# Fitting a nanobody to a helix and its neighboring loops on CrcB

The surface this nanobody covers runs along a helix near the C-terminus of its target and spills onto nearby loops and helices. The target is camphor resistance protein CrcB from Hyphomicrobiales, and the sequence used may be just one domain of it. Nothing here has been measured: every structure and every effect on binding comes from a prediction model.

Target sequence: MICLTGVRAMAADGLITVRSSYAAKETMERLEAEVKAKGLTVFARVDHTAGAAAVGLRLRPTDLLIFGNAKGGTPLMQAAQTISIDLPLKAMVWQDESGAAWLSYNDPAWLAKRHGLGSDVQPTVDALSGALRALAKAAAGIP

Starting nanobody: DVQLQASGGGSVQAGGSLRLSCVASQNLSRFDTVGWYRQVPGSQRERVALIYDDDTEYAGSVEGRFTISRDNAKNSIYLQMNNLKPEDSAVYYCRAGDFGQYWGQGTQVTVSS

Predicted structure:
Amino acid sequence: MICLTGVRAMAADGLITVRSSYAAKETMERLEAEVKAKGLTVFARVDHTAGAAAVGLRLRPTDLLIFGNAKGGTPLMQAAQTISIDLPLKAMVWQDESGAAWLSYNDPAWLAKRHGLGSDVQPTVDALSGALRALAKAAAGIP
Amino acid sequence: DVQLQASGGGSVQAGGSLRLSCVASQNLSRFDTVGWYRQVPGSQRERVALIYDDDTEYAGSVEGRFTISRDNAKNSIYLQMNNLKPEDSAVYYCRAGDFGQYWGQGTQVTVSS
């Protein structure tokens, strides 16, 4: 349980969420563009809203991007193969009830801890955290 | 691949200063995160200082004494170390890459009391 006064009233451990200055569609377009501009591979985009519609269910905009490269992920998997279930990196863009758009991603430090990884992978965790923070800021229009 | 060359280590007495340099073989400006880490024999590598995006972060034990900086025009990362203490003795490694994949070879810092 994470309870942080003045940050986000978010209940999910290991999930980082930031408010977007843009609508959900534009936020995802910006995220995909930033991922590509950094030379990362986009492995998949999963449009959960469209998936829900295909089975007759309604879901507010919810879109997932899966991205990364082997140079970033392989050292973590070498240290603990089970972290492969949480890789490649991913970020999602979604719209809440009020119409506000958000961008969420997994905290790499939390993922490392989940798989029993410690200080031996700290430099990789630091790099991934910084990269995801930079991508999120660019996509969401945060200064 | 990017190669990092660390230098500037040496021996100093407590209270002294050293400036570490790390030169990248390619355009450093492409990396959002750069940093310095250190390791004492028999211990795990620990974070000393990071630049990520517009921000910096320091280990509590060095805050106020160490300053990390980067000069993208010179493809260099620096660590200015002031008021050095014996517990700062270690091999210092620079690091770069959006996934932490590039490491310098290390430079020894030895602080005698």
């Amino acid at each position: 349980m994470i309870c942080l006064t003045g940050v986000r009233a978010m209940a999910a451990d290991g999930l980082i969420t930031v408010r977007s200055s843009y609508a959900a569609k534009e936020t995802m377009e910006r995220l995909e563009a930033e991922v590509k501009a950094k030379g990362l591979t986009v492995f998949a985009r999963v449009d959960h809203t469209a998936g829900a519609a295909a089975v007759g269910l309604r879901l507010r905009p919810t879109d997932l991007l899966i991205f990364g490269n082997a140079k970033g992920g392989t050292p973590l998997m070498q240290a603990a193969q089970t972290i492969s279930i949480d890789l490649p990196l991913k970020a999602m863009v979604w719209q809440d009830e009020s119409g506000a758009a958000w961008l969420s991603y997994n905290d790499p430090a939390w993922l490392a801890k989940r798989h029993g990884l410690g200080s031996d992978v700290q430099p990789t965790v630091d790099a991934l955290s910084g990269a995801l923070r930079a991508l999120a800021k660019a996509a969401a229009g945060i200064p | 691949d990017v190669q990092l060359q660390a230098s500037g280590g040496g021996s100093v007495q407590a209270g002294g200063s050293l400036r570490l340099s790390c030169v990248a073989s390619q355009n450093l400006s492409r990396f959002d995160t750069v940093g310095w880490y250190r390791q004492v024999p028999g211990s795990q590598r620990e974070r000393v200082a990071l630049i990520y995006d517009d921000d910096t972060e320091y280990a509590g034990s060095v805050e106020g004494r160490f300053t990390i900086s980067r000069d993208n025009a010179k493809n260099s990362i620096y660590l200015q170390m002031n008021n050095l203490k014996p517990e700062d003795s270690a091999v210092y490694y620079c690091r770069a890459g959006d996934f932490g994949q590039y490491w310098g070879q290390g430079t020894q810092v030895t602080v005698s009391s």

Residues are numbered sequentially along each chain, not by an antibody scheme. In the starting model, the binder's framework meets target P123 and D126, while CDR2 faces target R133 and K137. CDR1 lies by target K38, A127 and A134, and the binder's F99, in CDR3, sits among target L40, N69, G72 and L128.

At each step, a script edits the parent sequence, meaning the best design so far, and the variant is compared with that parent.

## CDR3 and the charged rim

The first step is G100→E in CDR3. Taken alone, this variant is predicted to bind more tightly than the parent sequence. The glycine only brushes target P123 and A127, whereas the glutamate lies against target K71 and forms a salt bridge with it. The binder's D98 also gains a salt bridge to target K38, so the benefit may extend beyond the new side chain. E100 is carried forward.

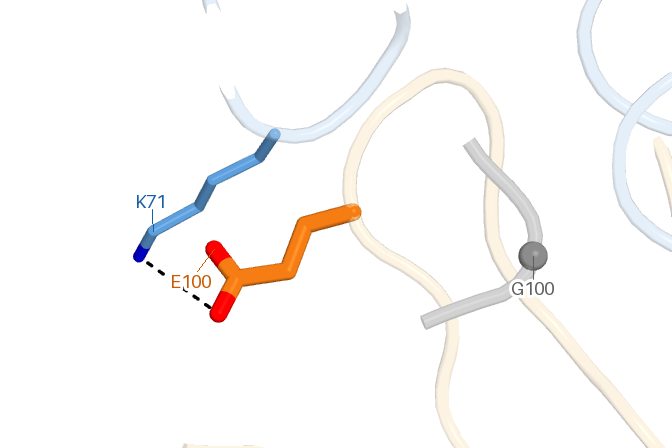
G100→E beside target K71, with the old binder laid onto the new pose; in all close-ups the old side chain is gray, the new one orange and target residues blue. Dashes in these pictures mark polar contacts in a single prediction; some don't hold up in repeat predictions, and the text doesn't count them.

Next come D53→F in CDR2 and F99→G in CDR3. The computed verdict is a severely impaired binder. The model cannot place the variant reliably, so only the old contacts offer clues. D53 pairs with target R133 and K137, and F99 nestles among target L40, G72, L89, L128 and A131. Losing either the charge or the ring could be costly, and this step cannot separate them.

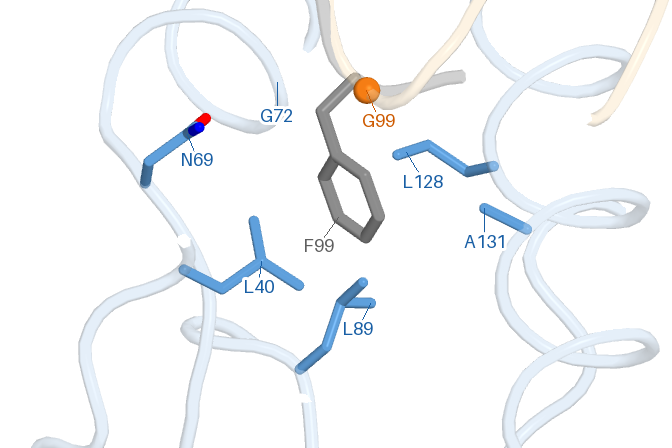
F99→G among target L40, N69, G72, L89, L128 and A131, with the variant laid onto the earlier design's pose.

It seems that T33→W in CDR1 and D98→Q in CDR3, placed together in the parent sequence, are highly unfavorable to predicted binding. No dependable complex emerges. T33 rests against target A127, where a tryptophan may not fit, and glutamine lacks the charge that D98 offers target K38. Either edit could be responsible.

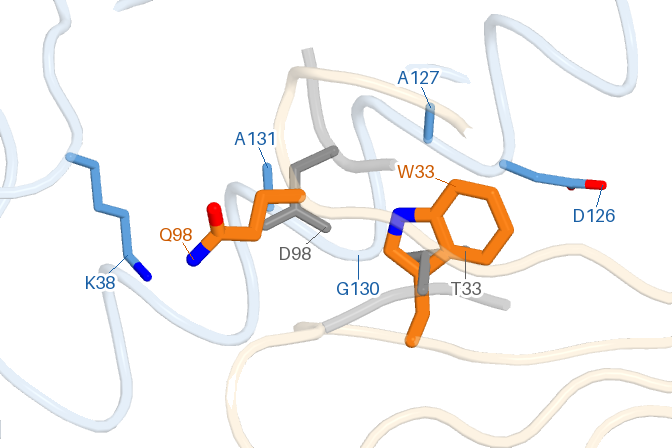
T33→W and D98→Q with target K38, D126, A127, G130 and A131.

With F99→H in place, predicted binding falls steeply, and the binder's position is again uncertain. This time the edit stands alone. Histidine keeps a flat ring but is smaller and more polar than phenylalanine, which suggests that the pocket formed by target L40, L89 and L128 needs a hydrophobic occupant.

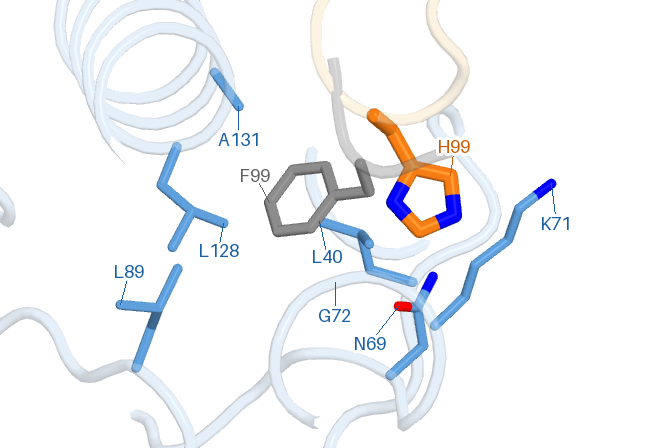
F99→H with target L40, N69, K71, G72, L89, L128 and A131.

## The helix face around target D126

L50→M, in CDR2, is predicted to be unfavorable for binding. Leucine sits against target D126, while methionine hardly reaches it. The binder's T33 also loses contact with target A127, and its D53 gives up the salt bridge to target R133. The branched leucine may seat this face better than a flexible chain does, and it stays.

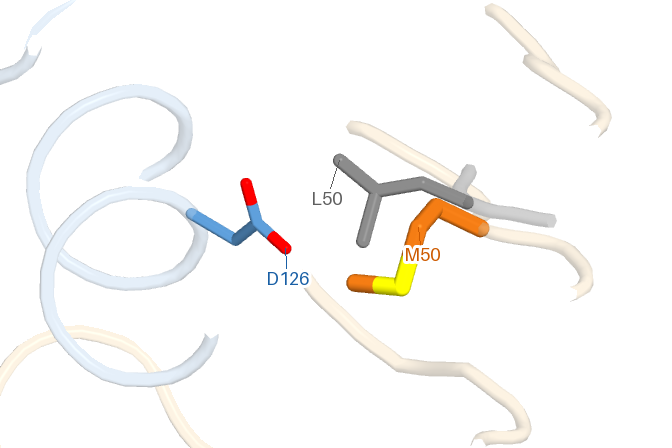
L50→M beside target D126.

Relative to the parent sequence, T33→S in CDR1 with Y52→M in CDR2 strengthens the modelled association. Serine trades the threonine's contact with target A127 for a hydrogen bond to the backbone of target D126. Methionine lies over target S129 and G130, where the tyrosine leaned on target R133. Slimmer side chains may let the helix settle closer, though neither edit can take the credit alone. Both are carried forward.

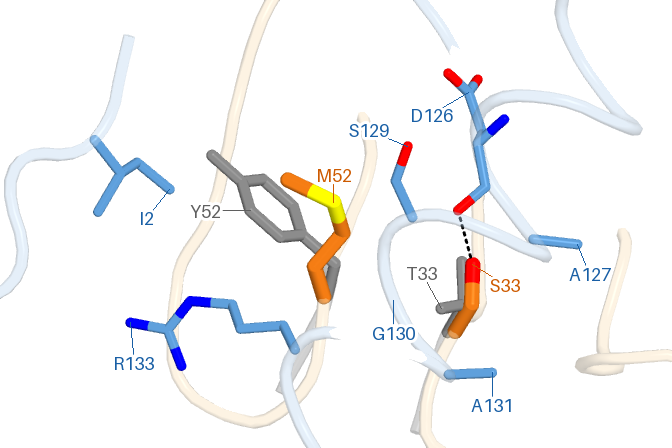
Y52→M and T33→S with target I2, D126, A127, S129, G130, A131 and R133.

## CDR3 and the length of the helix

The variant carrying R95→I and F99→D, both in CDR3, is expected to bind less tightly than the parent sequence. Isoleucine keeps the arginine's contact with target P123 but not with A127. Aspartate still touches target L40 and hydrogen-bonds to N69, yet loses the phenylalanine's contacts with target L89, L128 and A131 and its backbone hydrogen bond to G72. A charge probably suits this pocket poorly, although the isoleucine may share the blame.

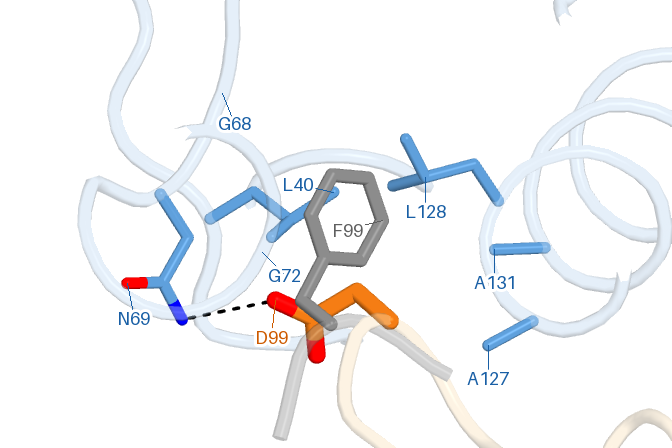
F99→D with target L40, G68, N69, G72, A127, L128 and A131.

For S33→A in CDR1 with G97→E in CDR3, the predicted verdict is a much weaker binder. The model finds no convincing arrangement. Alanine lacks the hydroxyl that could hold the backbone of target D126. Glutamate puts bulk and charge where glycine just grazes target A127, plausibly crowding the helix. Their shares of the loss are unknown.

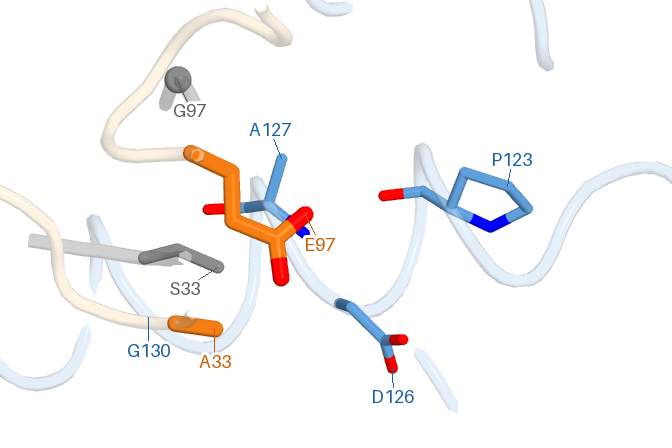
G97→E and S33→A with target P123, D126, A127 and G130.

L50→N in CDR2 together with G97→L in CDR3 appears strongly unfavorable to binding in the model, which again cannot settle on a complex. Asparagine replaces the leucine against target D126 with a polar group. Position 97 has now taken both a charged and a nonpolar large side chain in poorly predicted variants, which hints at limited room, though each came with a second edit.

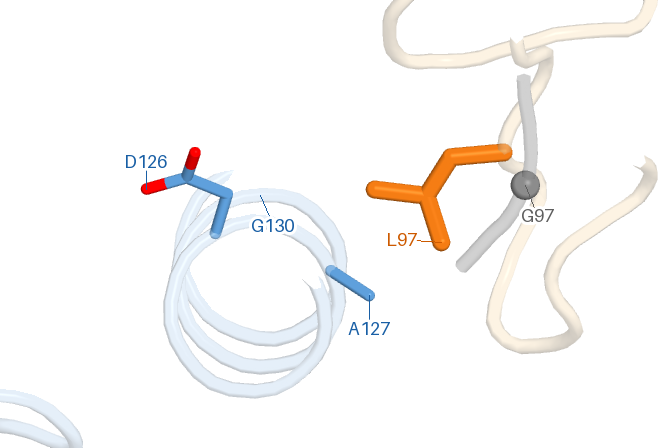
G97→L with target D126, A127 and G130.

With D55→E in CDR2, predicted binding stays about level. Both acids lie against target R133 and form a salt bridge with it, so this site seems to tolerate the extra methylene. The parent sequence keeps D55.

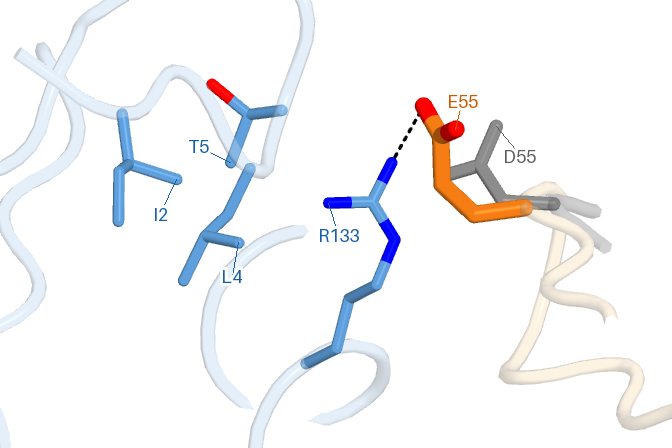
D55→E with target I2, L4, T5 and R133.

R95→K, at the base of CDR3, is computed to be unfavorable for binding. Lysine keeps the positive charge and the contact with target P123, even adding a hydrogen bond to that residue's backbone. However, it loses target A127, and the binder's D98 slips away from target A131. The new bond apparently does not make up for the lost packing, and R95 stays.

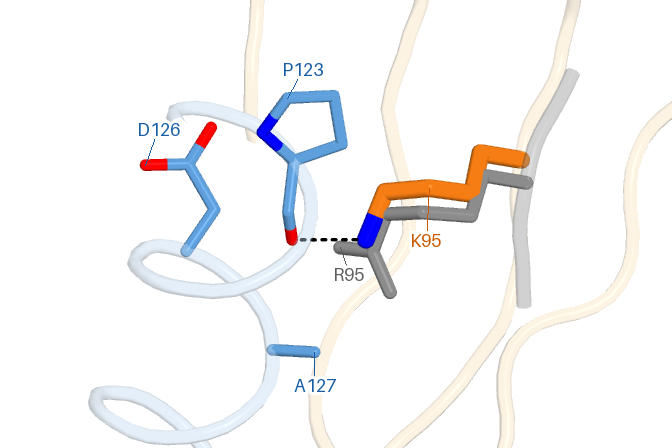
R95→K with target P123, D126 and A127.

## The pocket at target L40 and the adjoining helix

Relative to the parent sequence, V34→L in CDR1 with F99→W in CDR3 strengthens the predicted association. Neither residue at position 34 makes lasting contact with the target. Tryptophan keeps target L40, L89, L128 and A131 and reaches the strand residues F67 and G68, while giving up N69 and G72. Fuller occupation of the pocket is the likely explanation, but L34 could help indirectly. Both edits are carried forward.

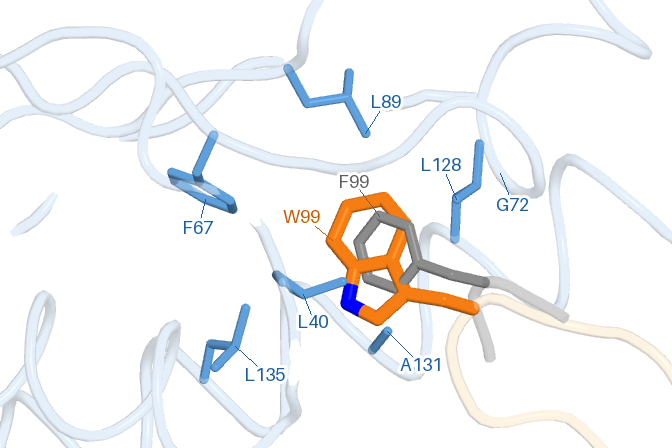
F99→W with target L40, F67, G72, L89, L128, A131 and L135.

Taken alone, the R95→S variant is predicted to bind about as tightly as the parent sequence. In this parent the arginine rests only against target A127, and serine makes no persistent contact. Position 95 therefore need not be large or charged, at least with W99 present. The contacts do not fully explain why lysine fared worse in the earlier parent. R95 is kept.

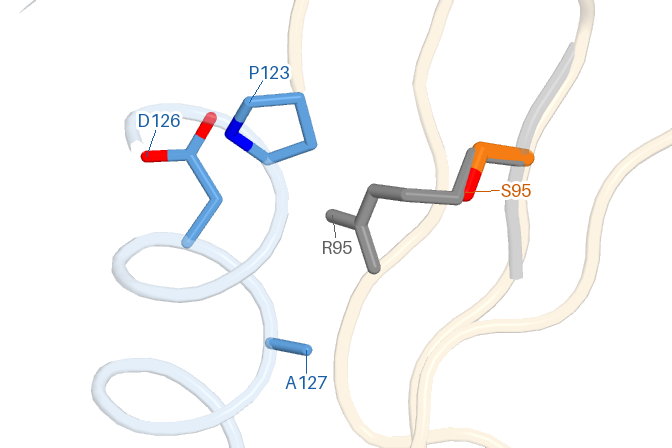
R95→S with target P123, D126 and A127.

For S33→L in CDR1, the computed verdict is a badly impaired binder. Serine by now only skims target D126, A127 and G130, whereas leucine presses against D126 and A127. Meanwhile the binder's R95 shifts from target A127 to P123, and its E100 loses target K71. The larger side chain probably acts as a wedge, gaining local contact while disturbing the fit elsewhere.

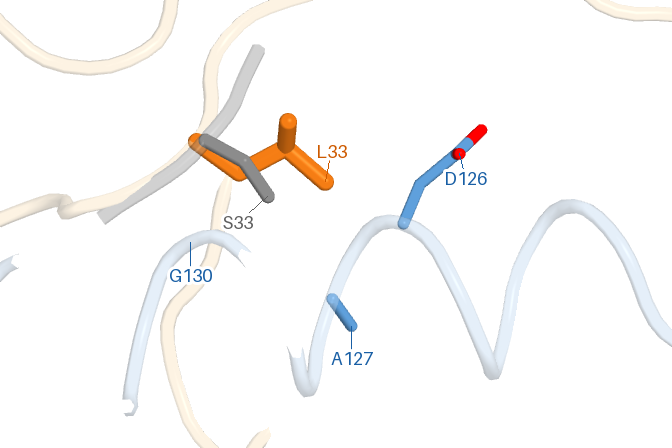
S33→L with target D126, A127 and G130.

It seems that M52→L in CDR2 with W99→H in CDR3 is unfavorable to predicted binding. Leucine makes a backbone hydrogen bond with target R133 but gives up the methionine's spread over target D126, S129 and G130. Histidine only glances off target K38 and L40, leaving the pocket largely empty, and the binder's Q101 loses target P123 and T124. This agrees with the earlier histidine result, though L52 may contribute too.

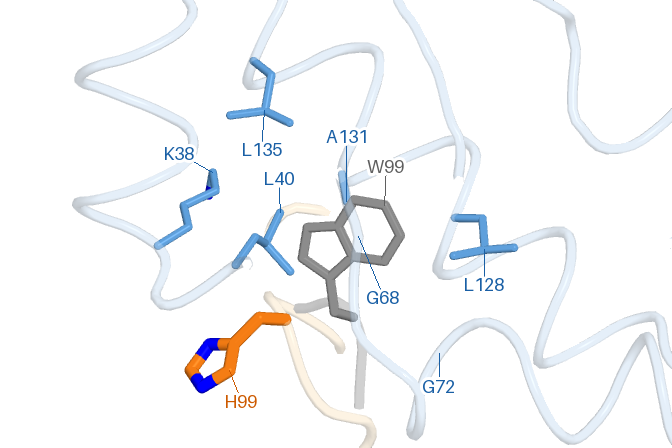
W99→H with target K38, L40, G68, G72, L128, A131 and L135.

## CDR3 beside target A127 and K71

With G97→A in place, predicted binding rises. Glycine has no consistent contact in this parent, while the alanine's methyl group meets target A127. The binder's R47 and R95 also gain hydrogen bonds involving backbone at target Q122 and P123, respectively. The gap seems to fit a methyl group, which would be consistent with the poor showing of the glutamate and leucine variants. A97 is carried forward.

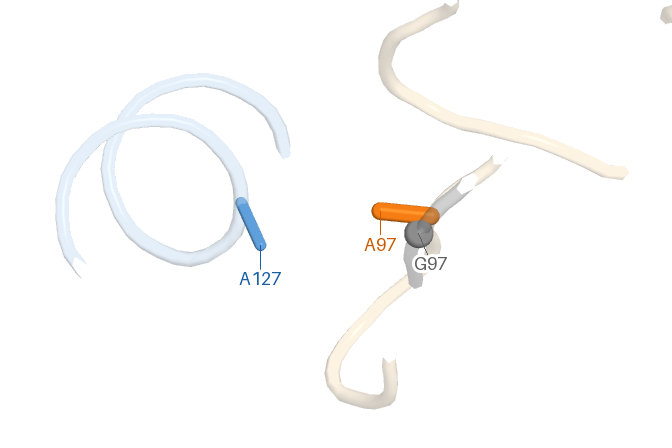
G97→A beside target A127.

E100→G, which restores the starting residue, is predicted to be roughly neutral for binding. The salt bridge to target K71 disappears, as does a hydrogen bond from the binder's W99 to target N69. The contacts do not explain why this costs so little. Perhaps the edits adopted since the first step make the glutamate less necessary. The parent sequence keeps E100.

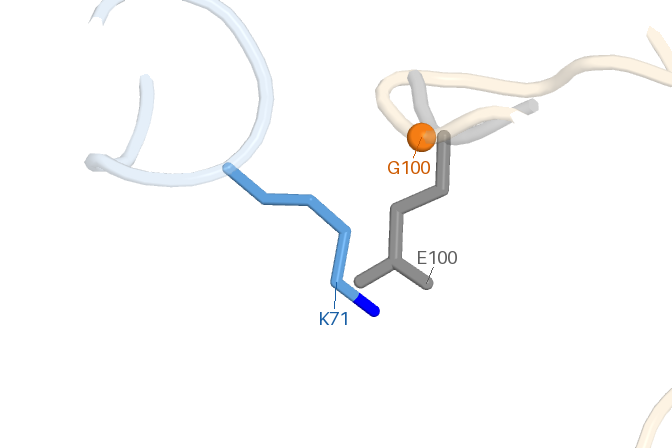
E100→G beside target K71.

## The whole interface

The best design carries T33→S, V34→L, Y52→M, G97→A, F99→W and G100→E. It is predicted to bind far better than the starting nanobody, and the model is confident about its interface.

Final nanobody: DVQLQASGGGSVQAGGSLRLSCVASQNLSRFDSLGWYRQVPGSQRERVALIMDDDTEYAGSVEGRFTISRDNAKNSIYLQMNNLKPEDSAVYYCRAADWEQYWGQGTQVTVSS

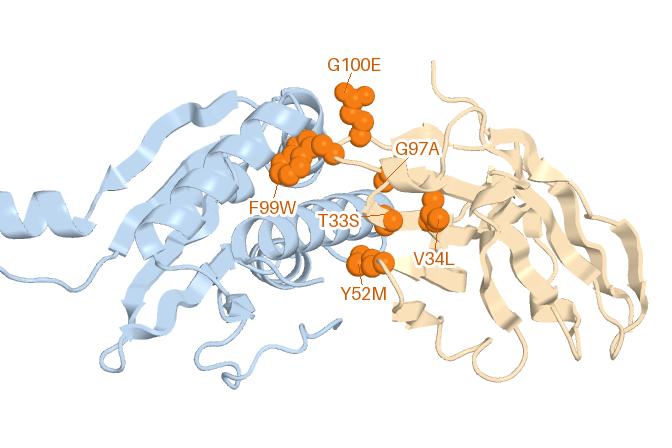
The final complex, with the target pale blue, the binder pale orange and side chains that differ from the start shown as orange spheres.

The predictions favor a large, hydrophobic aromatic at binder position 99, filling the pocket lined by target L40, F67, L89, L128 and A131. Tryptophan appears in the best design, and every variant with histidine, aspartate or glycine there fares worse than its parent.

Against the helix at target D126 to G130, they favor a close fit: serine at binder position 33, alanine at 97, leucine over methionine at 50, and methionine at 52, although that edit was never tested alone. Bulk is best avoided at position 33 and probably at 97.

Around this center, the models keep complementary charges. Binder D32 meets target K38, D53 and D55 meet target R133, D53 also reaches target K137, and framework R47 pairs with target D126. Binder Y37, Q101 and W103 cover target P123. Most of these were never edited alone, so their individual worth is unknown.

There is more latitude at binder position 55, where either acid serves, and in the later designs at positions 95 and 100, which accept serine and glycine respectively. Above all, the predictions favor filling the hydrophobic pocket without crowding the helix beside it.